# Fitting a nanobody to a Bacteroidota acyl-CoA thioesterase

The surface in question, on an acyl-CoA thioesterase from Bacteroidota, centres on a stretch near the N-terminus that runs from a helix through a loop into a strand. Neighbouring helices and the C-terminal tail border it.

Target sequence: MIKPAREWDIPLGEFPLLSTDKLRYADTDRQGHINNALFSTFLETGRVELLQHLDLIKDSSPFSFVIASLQLDFMQQLYWPGQVHIATGISKLGRSSIHLHQALFQDQQCVARANTVIVQIENIGSKAVPFSEDRRQLLMSYQFSEI

Starting nanobody: QVQLVESGGGLVQAGGSLRLSCAVSGRTLKNGYMGWFRQAPGKEREFVATIRWSDGSTLYADSVKGRFTISRDTAKNMVFLQMNSLKIEDTALYYCAVTQSGFLTTPFEAAFAAYWGQGTQVTVSS

Structure prediction before any mutation:
């Protein structure tokens, strides 16, 4: 059962994958905050880096991934100048889907949380395709650890 | 409860050696990085060394490269810092930290730490 994004509170260092992006002056709104529309772009960077690191998105693959849902909760403002830390982890691994907890941090402050679902599909026909055992094992290494 | 316990600090003359240890309890590490940071009086906390748990790859701050060696014991969930050719400027409170991230595209930043130890003092005298 996946908790709504606002209800989980995972520290930055507990996420299986951490990415960093530099904030741009051009991305600020009139009030000096980073435009909220860009939060989904930062989250996408985290998902792409996960898939690239695992060699799951390359031109020769007969499979690709599509986003099925994104539940994004805005927690705090993100300020230029500086950077954003993009945190990504697998909360649940389905038959052909990856359920993710993602979050954006500035310093130690969580500025956004998201529940994201992506689905493996075959390029021809665009139908959902179960993960092979090899792919499942790779993805399992990016699930959250429990104590 | 996850705990990090550092040991091995102490007083040593310049040119000497110390070996620091850090034990993690309450969690089995599978992926992630363990690292050492230090803070001298009046200065900001700085990165010293990190080791990736899965493959043992290491990264060192320029100020300690060639003098310090980080290593790990995966069976005991421990990390070590062998400090050789110690200098007065190495005097600091040394902290162990751990992150659960299995992949970092940048050095282990303090902000990535899930847990910190209490620190162990290293004092280098002339």
């Amino acid at each position: 059962m996946i908790k709504p994004a606002r209800e989980w509170d995972i520290p930055l260092g507990e996420f299986p994958l951490l990415s960093t992006d530099k904030l741009r002056y051009a991305d600020t709104d009139r009030q000096g905050h980073i435009n909220n529309a860009l939060f989904s772009t930062f989250l996408e960077t985290g998902r792409v880096e996960l898939l690239q690191h695992l060699d799951l998105i390359k031109d020769s693959s007969p499979f690709s991934f599509v986003i099925a849902s994104l539940q994004l909760d805005f927690m705090q403002q993100l300020y230029w100048p500086g950077q954003v830390h993009i945190a990504t982890g697998i909360s649940k691994l389905g038959r052909s889907s990856i359920h993710l907890h993602q979050a954006l941090f500035q310093d130690q402050q969580c500025v956004a949380r998201a529940n994201t679902v992506i689905v493996q599909i075959e390029n021809i026909g665009s139908k959902a395709v179960p993960f092979s055992e090899d792919r499942r094992q790779l993805l399992m290494s990016y699930q959250f650890s429990e104590i | 409860q996850v705990q990090l316990v550092e040991s091995g600090g102490g007083l040593v003359q310049a040119g000497g050696s110390l070996r620091l240890s850090c034990a993690v309890s309450g969690r089995t590490l599978k992926n992630g990085y363990m690292g050492w940071f230090r803070q001298a009086p009046g200065k900001e906390r700085e990165f010293v060394a990190t080791i990736r748990w899965s493959d043992g790859s290491t990264l060192y701050a320029d100020s300690v490269k060639g003098r310090f060696t980080i290593s790990r014991d995966t069976a005991k969930n421990m990390v070590f810092l062998q400090m050789n050719s110690l200098k007065i400027e190495d005097t600091a409170l040394y902290y162990c930290a751990v992150t659960q991230s299995g992949f970092l595209t940048t050095p282990f930043e303090a902000a990535f730490a899930a847990y910190w130890g209490q620190g162990t003092q290293v004092t280098v005298s002339s």

Every structure and binding outcome here comes from computation, not experiment. Residues are numbered sequentially along each chain, without an antibody scheme. Substitutions are always in the nanobody, and each design is built on the best one so far, its parent.

## Design 1

Carrying Ser101 to Gly, Phe103 to Gln and Leu104 to Phe, the binder is predicted to attach less firmly. Neither this CDR3 variant nor the starting nanobody can be placed reliably on the target, so no contacts explain the difference. The starting sequence remains the parent.

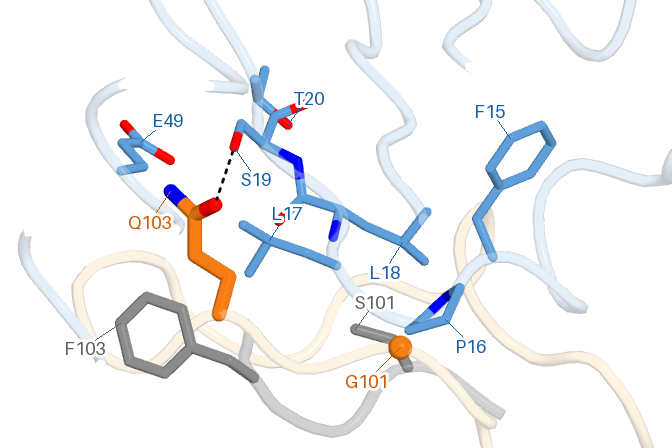
Phe103 to Gln and Ser101 to Gly, with old side chains gray, new ones orange, and target residues including Phe15, Leu18 and Glu49 blue. Each close-up shows one of several predicted models, with close polar atoms joined by dashes; the description keeps to bonds found in a majority of the models.

## Design 2

The Phe103 to Ile variant seems, in the model, to have higher affinity than its parent. The nanobody now takes a definite position, with Ile103 just grazing target Leu18. A smaller aliphatic side chain may let CDR3 settle against the strand, since so light a contact hardly explains the gain. Ile103 is carried forward.

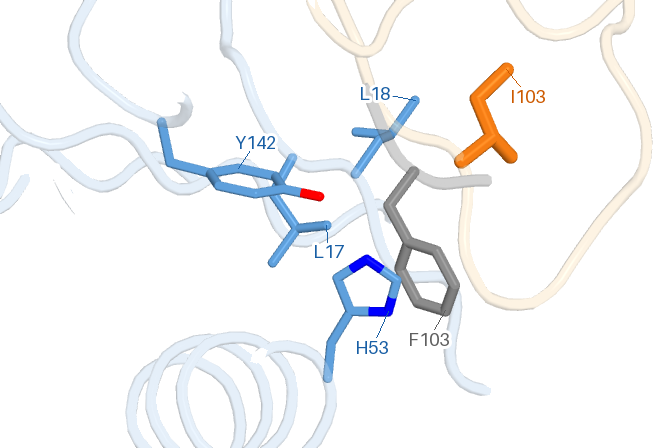
Phe103 to Ile, with target Leu17, Leu18, His53 and Tyr142.

## Design 3

In silico, Asn31 to Arg, Phe112 to Ile and Tyr115 to Asn should lower affinity sharply. In the parent, Asn31 rests on target Tyr142, Phe112 covers target Leu12, Leu18 and His85, and Tyr115 lies against target Glu14 and hydrogen-bonds to it. The variant has no dependable binding mode. Losing two aromatic rings is a plausible cause, but the substitutions cannot be separated.

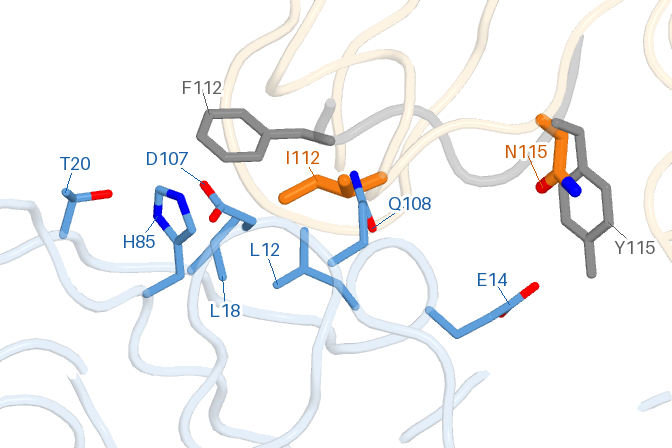
Phe112 to Ile and Tyr115 to Asn, laid onto the parent's pose, with target Leu12, Glu14, Leu18 and His85.

## Design 4

With Arg27 to Gln, Asn31 to Lys and Thr105 to Glu, the binder is expected to hold far less firmly. The parent's Arg27 forms a salt bridge with target Glu14, Asn31 meets target Tyr142, and Thr105 hydrogen-bonds to the backbone of target Thr20. Glutamine cannot keep that charge pairing, and the two new charges may fit poorly, though the variant's placement is too uncertain to tell.

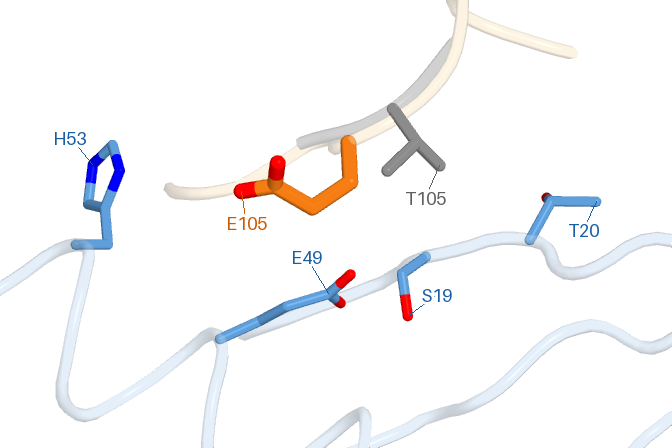
Thr105 to Glu, with target Ser19, Thr20, Glu49 and His53.

## Design 5

The Ala111 to Pro variant's computed affinity appears much lower than the parent's. Ala111 only brushes target Leu12 and Gln108, yet replacing it leaves no convincing complex. Those contacts do not explain the loss; proline's restricted backbone may disturb this version of the loop. Design 2 stays the parent.

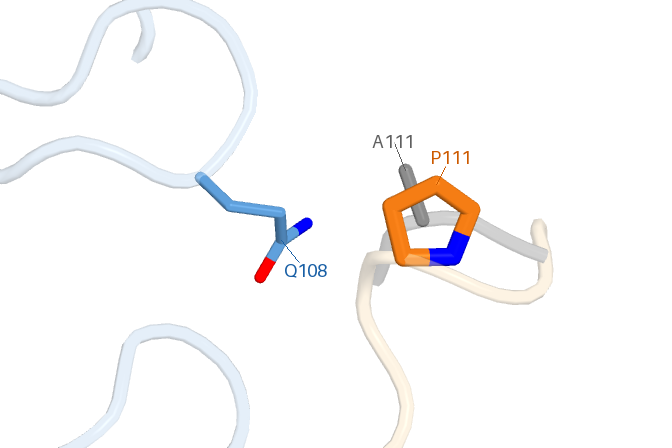
Ala111 to Pro, with target Gln108.

## Design 6

In the calculation, Gly102 to Val, Glu109 to Gln and Ala111 to Pro should raise affinity. Val102 keeps glycine's backbone hydrogen bonds with target Pro16 and Leu18 and adds hydrophobic packing against target Leu17 and Tyr142. Pro111 sits against target Gln108, while position 109 makes no lasting contact before or after.

Valine is an attractive explanation, but it is not tested alone. Evidently the proline that is harmful by itself can be accommodated in this company. All three are kept.

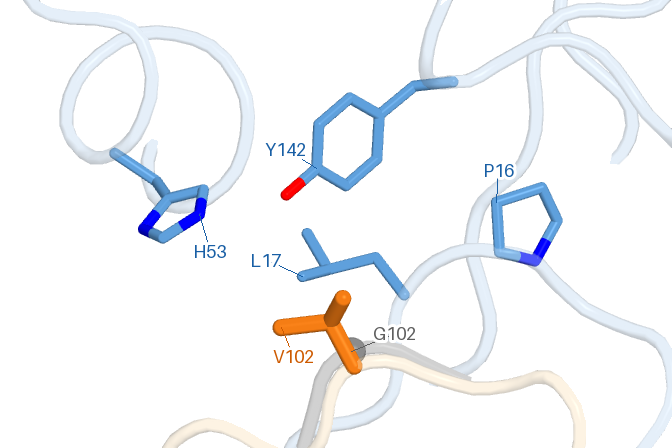
Gly102 to Val, with target Pro16, Leu17, His53 and Tyr142.

## Design 7

Carrying Ser101 to Asp, Leu104 to Phe and Ala114 to Gln, the binder is predicted to attach much more weakly. The parent's Ser101 hydrogen-bonds to the backbone of target Gly13 and Phe15, Leu104 nestles among target Leu17, Glu49 and His53, and Ala114 lies on target Gly13 and Glu14. Every replacement is larger, so crowding could be why no clear arrangement emerges.

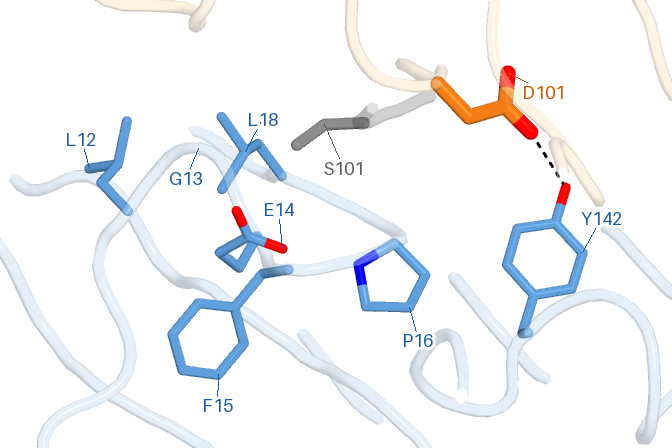
Ser101 to Asp, with target Gly13, Glu14, Phe15 and Leu18.

## Design 8

For Leu104 to Tyr, Phe112 to Ser and Tyr115 to Ile, modelled affinity looks far lower than the parent's. The variant cannot be positioned with confidence. Tyrosine brings a ring to leucine's site by target Leu17, serine cannot cover target Leu12, Leu18 and His85 as phenylalanine does, and isoleucine's side chain cannot hydrogen-bond to target Glu14. Any of these could contribute.

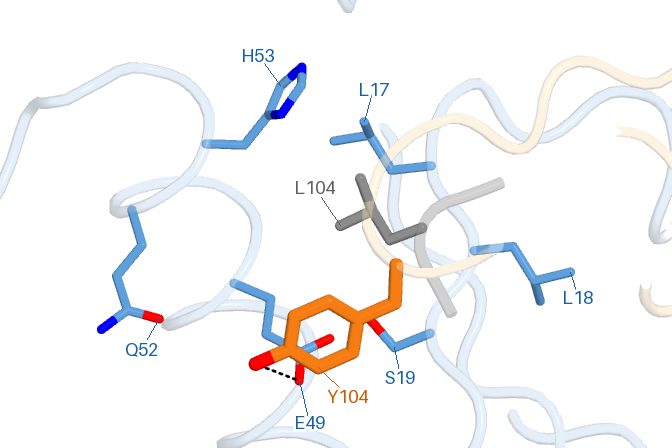
Leu104 to Tyr, with target Leu17, Glu49, Gln52 and His53.

## Design 9

In silico, Thr99 to Val, Gln100 to Ala and Leu104 to Phe should cut affinity severely. The parent's Thr99 and Gln100 both hydrogen-bond to the backbone of target Gly13, and Gln100 leans on target Glu14. The variant, which finds no settled position, lacks the threonine hydroxyl and most of the glutamine side chain. An aromatic residue at 104 again accompanies a loss, though never as the only change.

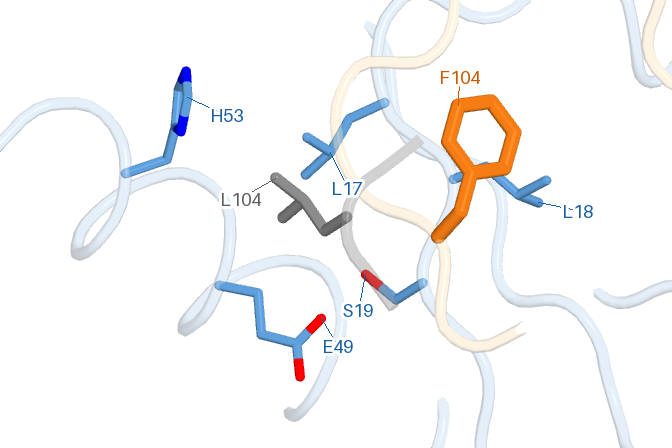
Leu104 to Phe, with target Leu17, Leu18, Glu49 and His53.

## Design 10

With Val102 to Ile, the binder is expected to hold less firmly. Isoleucine makes the same backbone bonds with target Pro16 and Leu18 and the same packing against target Leu17 and Tyr142. The contacts do not explain the drop; perhaps valine already fills the available space.

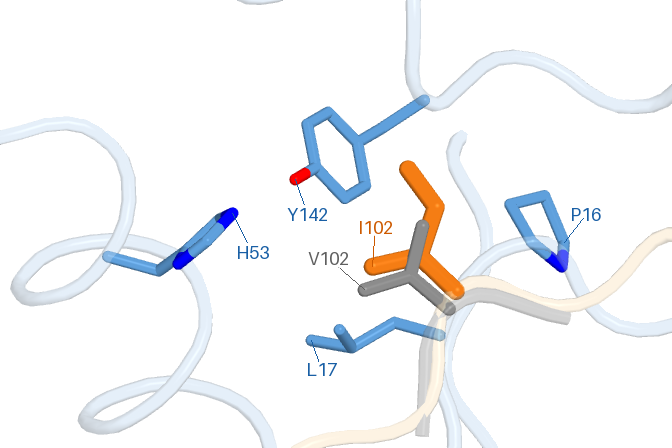
Val102 to Ile, with target Pro16, Leu17, His53 and Tyr142.

## Design 11

The Tyr115 to Thr variant's predicted affinity falls far below the parent's. Tyrosine supplies both packing and a hydrogen bond at target Glu14, and this single change leaves the complex ill-defined. Threonine also has a hydroxyl, but probably lacks the reach. Design 6 remains the parent.

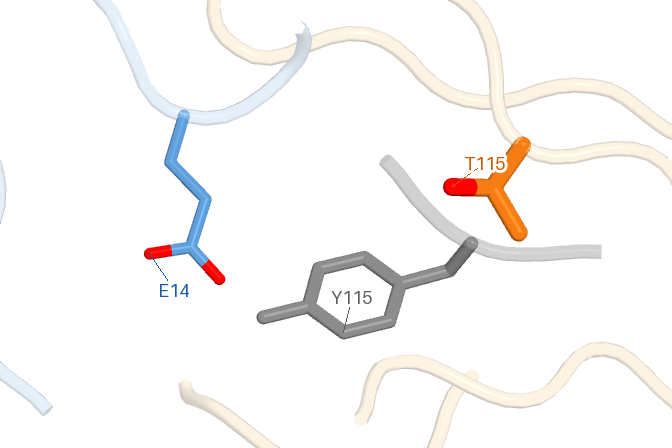
Tyr115 to Thr, with target Glu14.

## Design 12

By computation, Arg27 to Tyr, Ile103 to Leu and Thr106 to Gly should raise affinity. In CDR1, position 27 trades a salt bridge to target Glu14 and contact with target Ile147 for a hydrogen bond and packing with that glutamate. Leu103 lies on target Leu18 as isoleucine does, and Gly106 gives up a faint contact with target Thr20.

Elsewhere, new hydrogen bonds join binder Lys30 to the backbone of target Gln143, binder Gln100 to target Ser145, and binder Thr105 to target Thr20, while binder Tyr115 loses its packing with target Glu14. The gain may therefore reflect a broader adjustment. All three substitutions go forward.

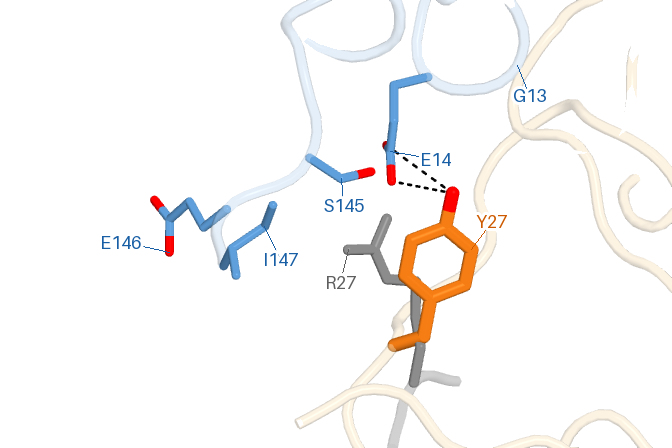
Arg27 to Tyr, with target Glu14, Ser145 and Ile147.

## Design 13

Carrying Ser101 to Thr, Phe112 to Tyr and Tyr115 to Asn, the binder is predicted to attach far less firmly. There is no trustworthy complex to inspect. Threonine adds a methyl where serine bonds to the backbone of target Phe15, tyrosine brings a hydroxyl to the largely hydrophobic patch around target Leu12 and Leu18, and asparagine may fall short of target Glu14.

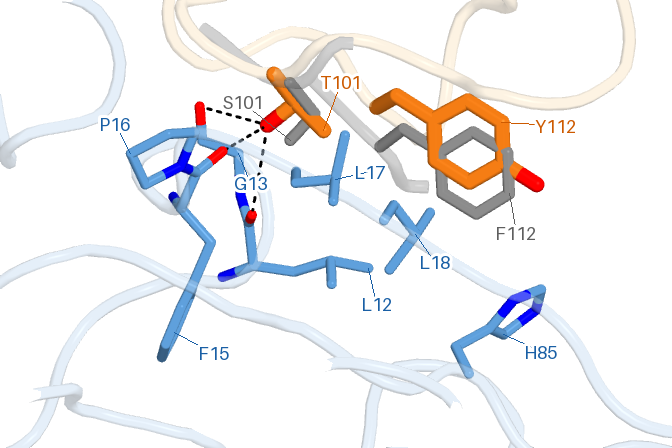
Ser101 to Thr and Phe112 to Tyr, with target Leu12, Phe15, Leu18 and His85.

## Design 14

The variant with Tyr27 to Asp, Ser101 to Ala and Leu103 to Ile seems to have much lower computed affinity. Its position on the target is unresolved. Aspartate may repel target Glu14, and alanine lacks the hydroxyl that bonds to target Phe15. Isoleucine is the least likely culprit, since it sits against target Leu18 in earlier parents.

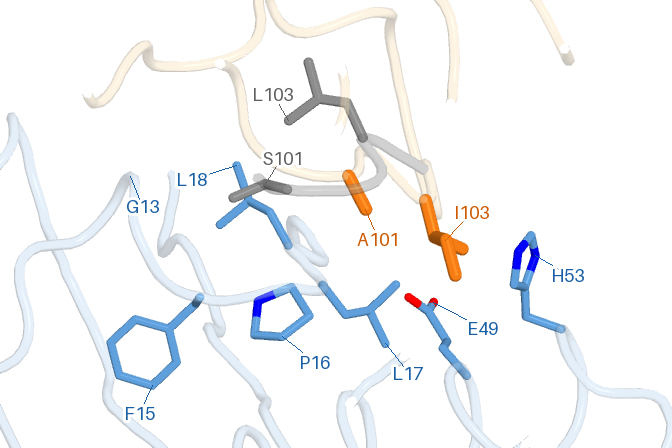
Ser101 to Ala and Leu103 to Ile, with target Gly13, Phe15, Leu17 and Leu18.

## Design 15

In silico, Tyr33 to Glu should raise affinity. Neither residue at this CDR1 position keeps contact with the target, and two hydrogen bonds disappear: one from binder Thr105 to target Thr20, and one from binder Tyr115 to target Glu14. The contacts do not account for the improvement. Glu33 is kept.

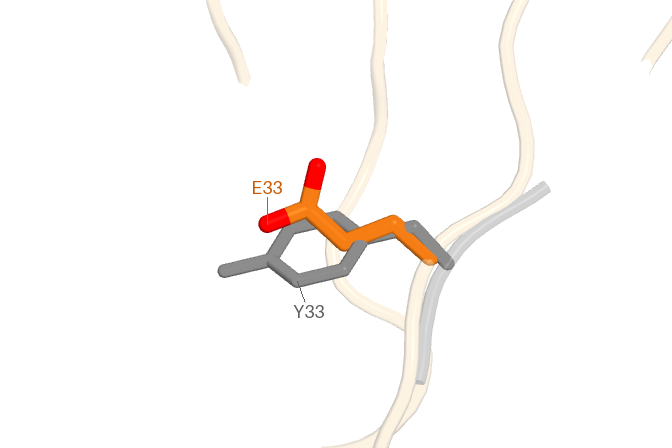
Tyr33 to Glu, with no target residue near enough to draw.

## Design 16

With Gln100 to Val, Leu103 to Phe and Ala114 to Thr, the binder is expected to hold much less firmly. Val100 still touches target Glu14 and gains target Ile147, but loses the hydrogen bonds to target Gly13 and Ser145. Thr114 meets target Ile147 in place of Gly13 and Glu14, while Phe103 stays on target Leu18. Binder Tyr27 also lets go of target Glu14, and binder Lys30 loses its bond to target Gln143. The new packing apparently cannot repay the lost polar network, and the substitutions are dropped.

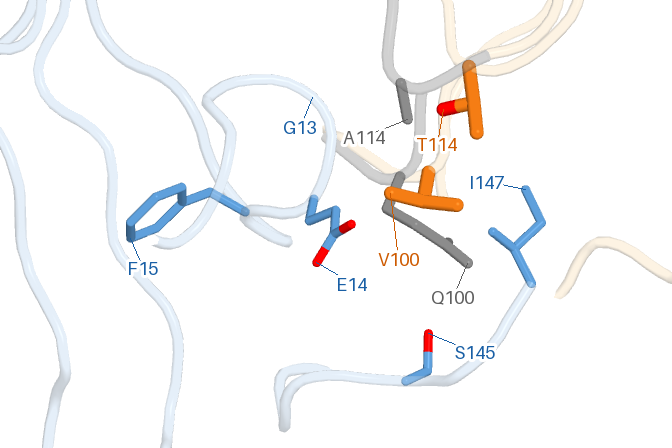
Gln100 to Val and Ala114 to Thr, with target Gly13, Glu14, Ser145 and Ile147.

## What this target wants

Design 15 is the best overall, with predicted binding far better than the start. It carries Arg27 to Tyr, Tyr33 to Glu, Gly102 to Val, Phe103 to Leu, Thr106 to Gly, Glu109 to Gln and Ala111 to Pro.

Final nanobody: QVQLVESGGGLVQAGGSLRLSCAVSGYTLKNGEMGWFRQAPGKEREFVATIRWSDGSTLYADSVKGRFTISRDTAKNMVFLQMNSLKIEDTALYYCAVTQSVLLTGPFQAPFAAYWGQGTQVTVSS

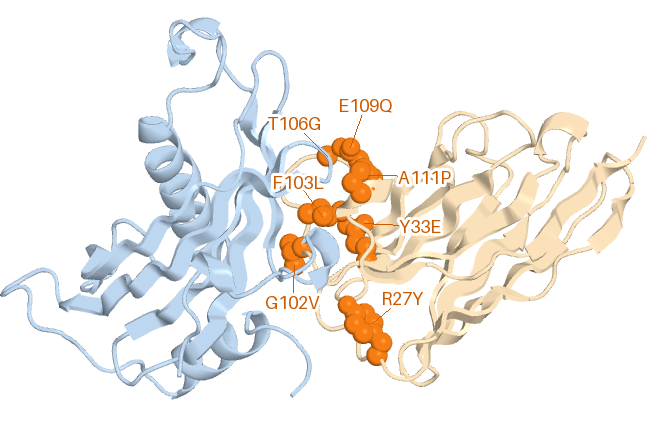
The whole final complex, with the target pale blue, the binder pale orange, and side chains that differ from the start as orange spheres.

The predictions favor a CDR3 whose residues 99 to 105 hydrogen-bond along the target backbone from Gly13 to Thr20. Polar Thr99, Gln100, Ser101 and Thr105 accompany an aliphatic centre: valine at 102 against target Leu17 and Tyr142, leucine or isoleucine at 103 on target Leu18, and leucine at 104 beside target Glu49 and His53. Binder Phe112 covers target Leu12, Leu18 and His85, and the small Ala114 fits over target Gly13 and Glu14. From CDR1, Tyr27 engages target Glu14, while Lys30 and Asn31 bond to the target backbone around Ser141.

Single substitutions argue against isoleucine at 102, against proline at 111 without its companion changes, and against threonine in place of Tyr115, even though that tyrosine's bond is absent from the final model. More tentatively, because the evidence comes from combined changes, the predictions disfavor aromatics at 104, an acid at 27, long basic side chains at 31, and replacing Gln100, Ser101 or Phe112.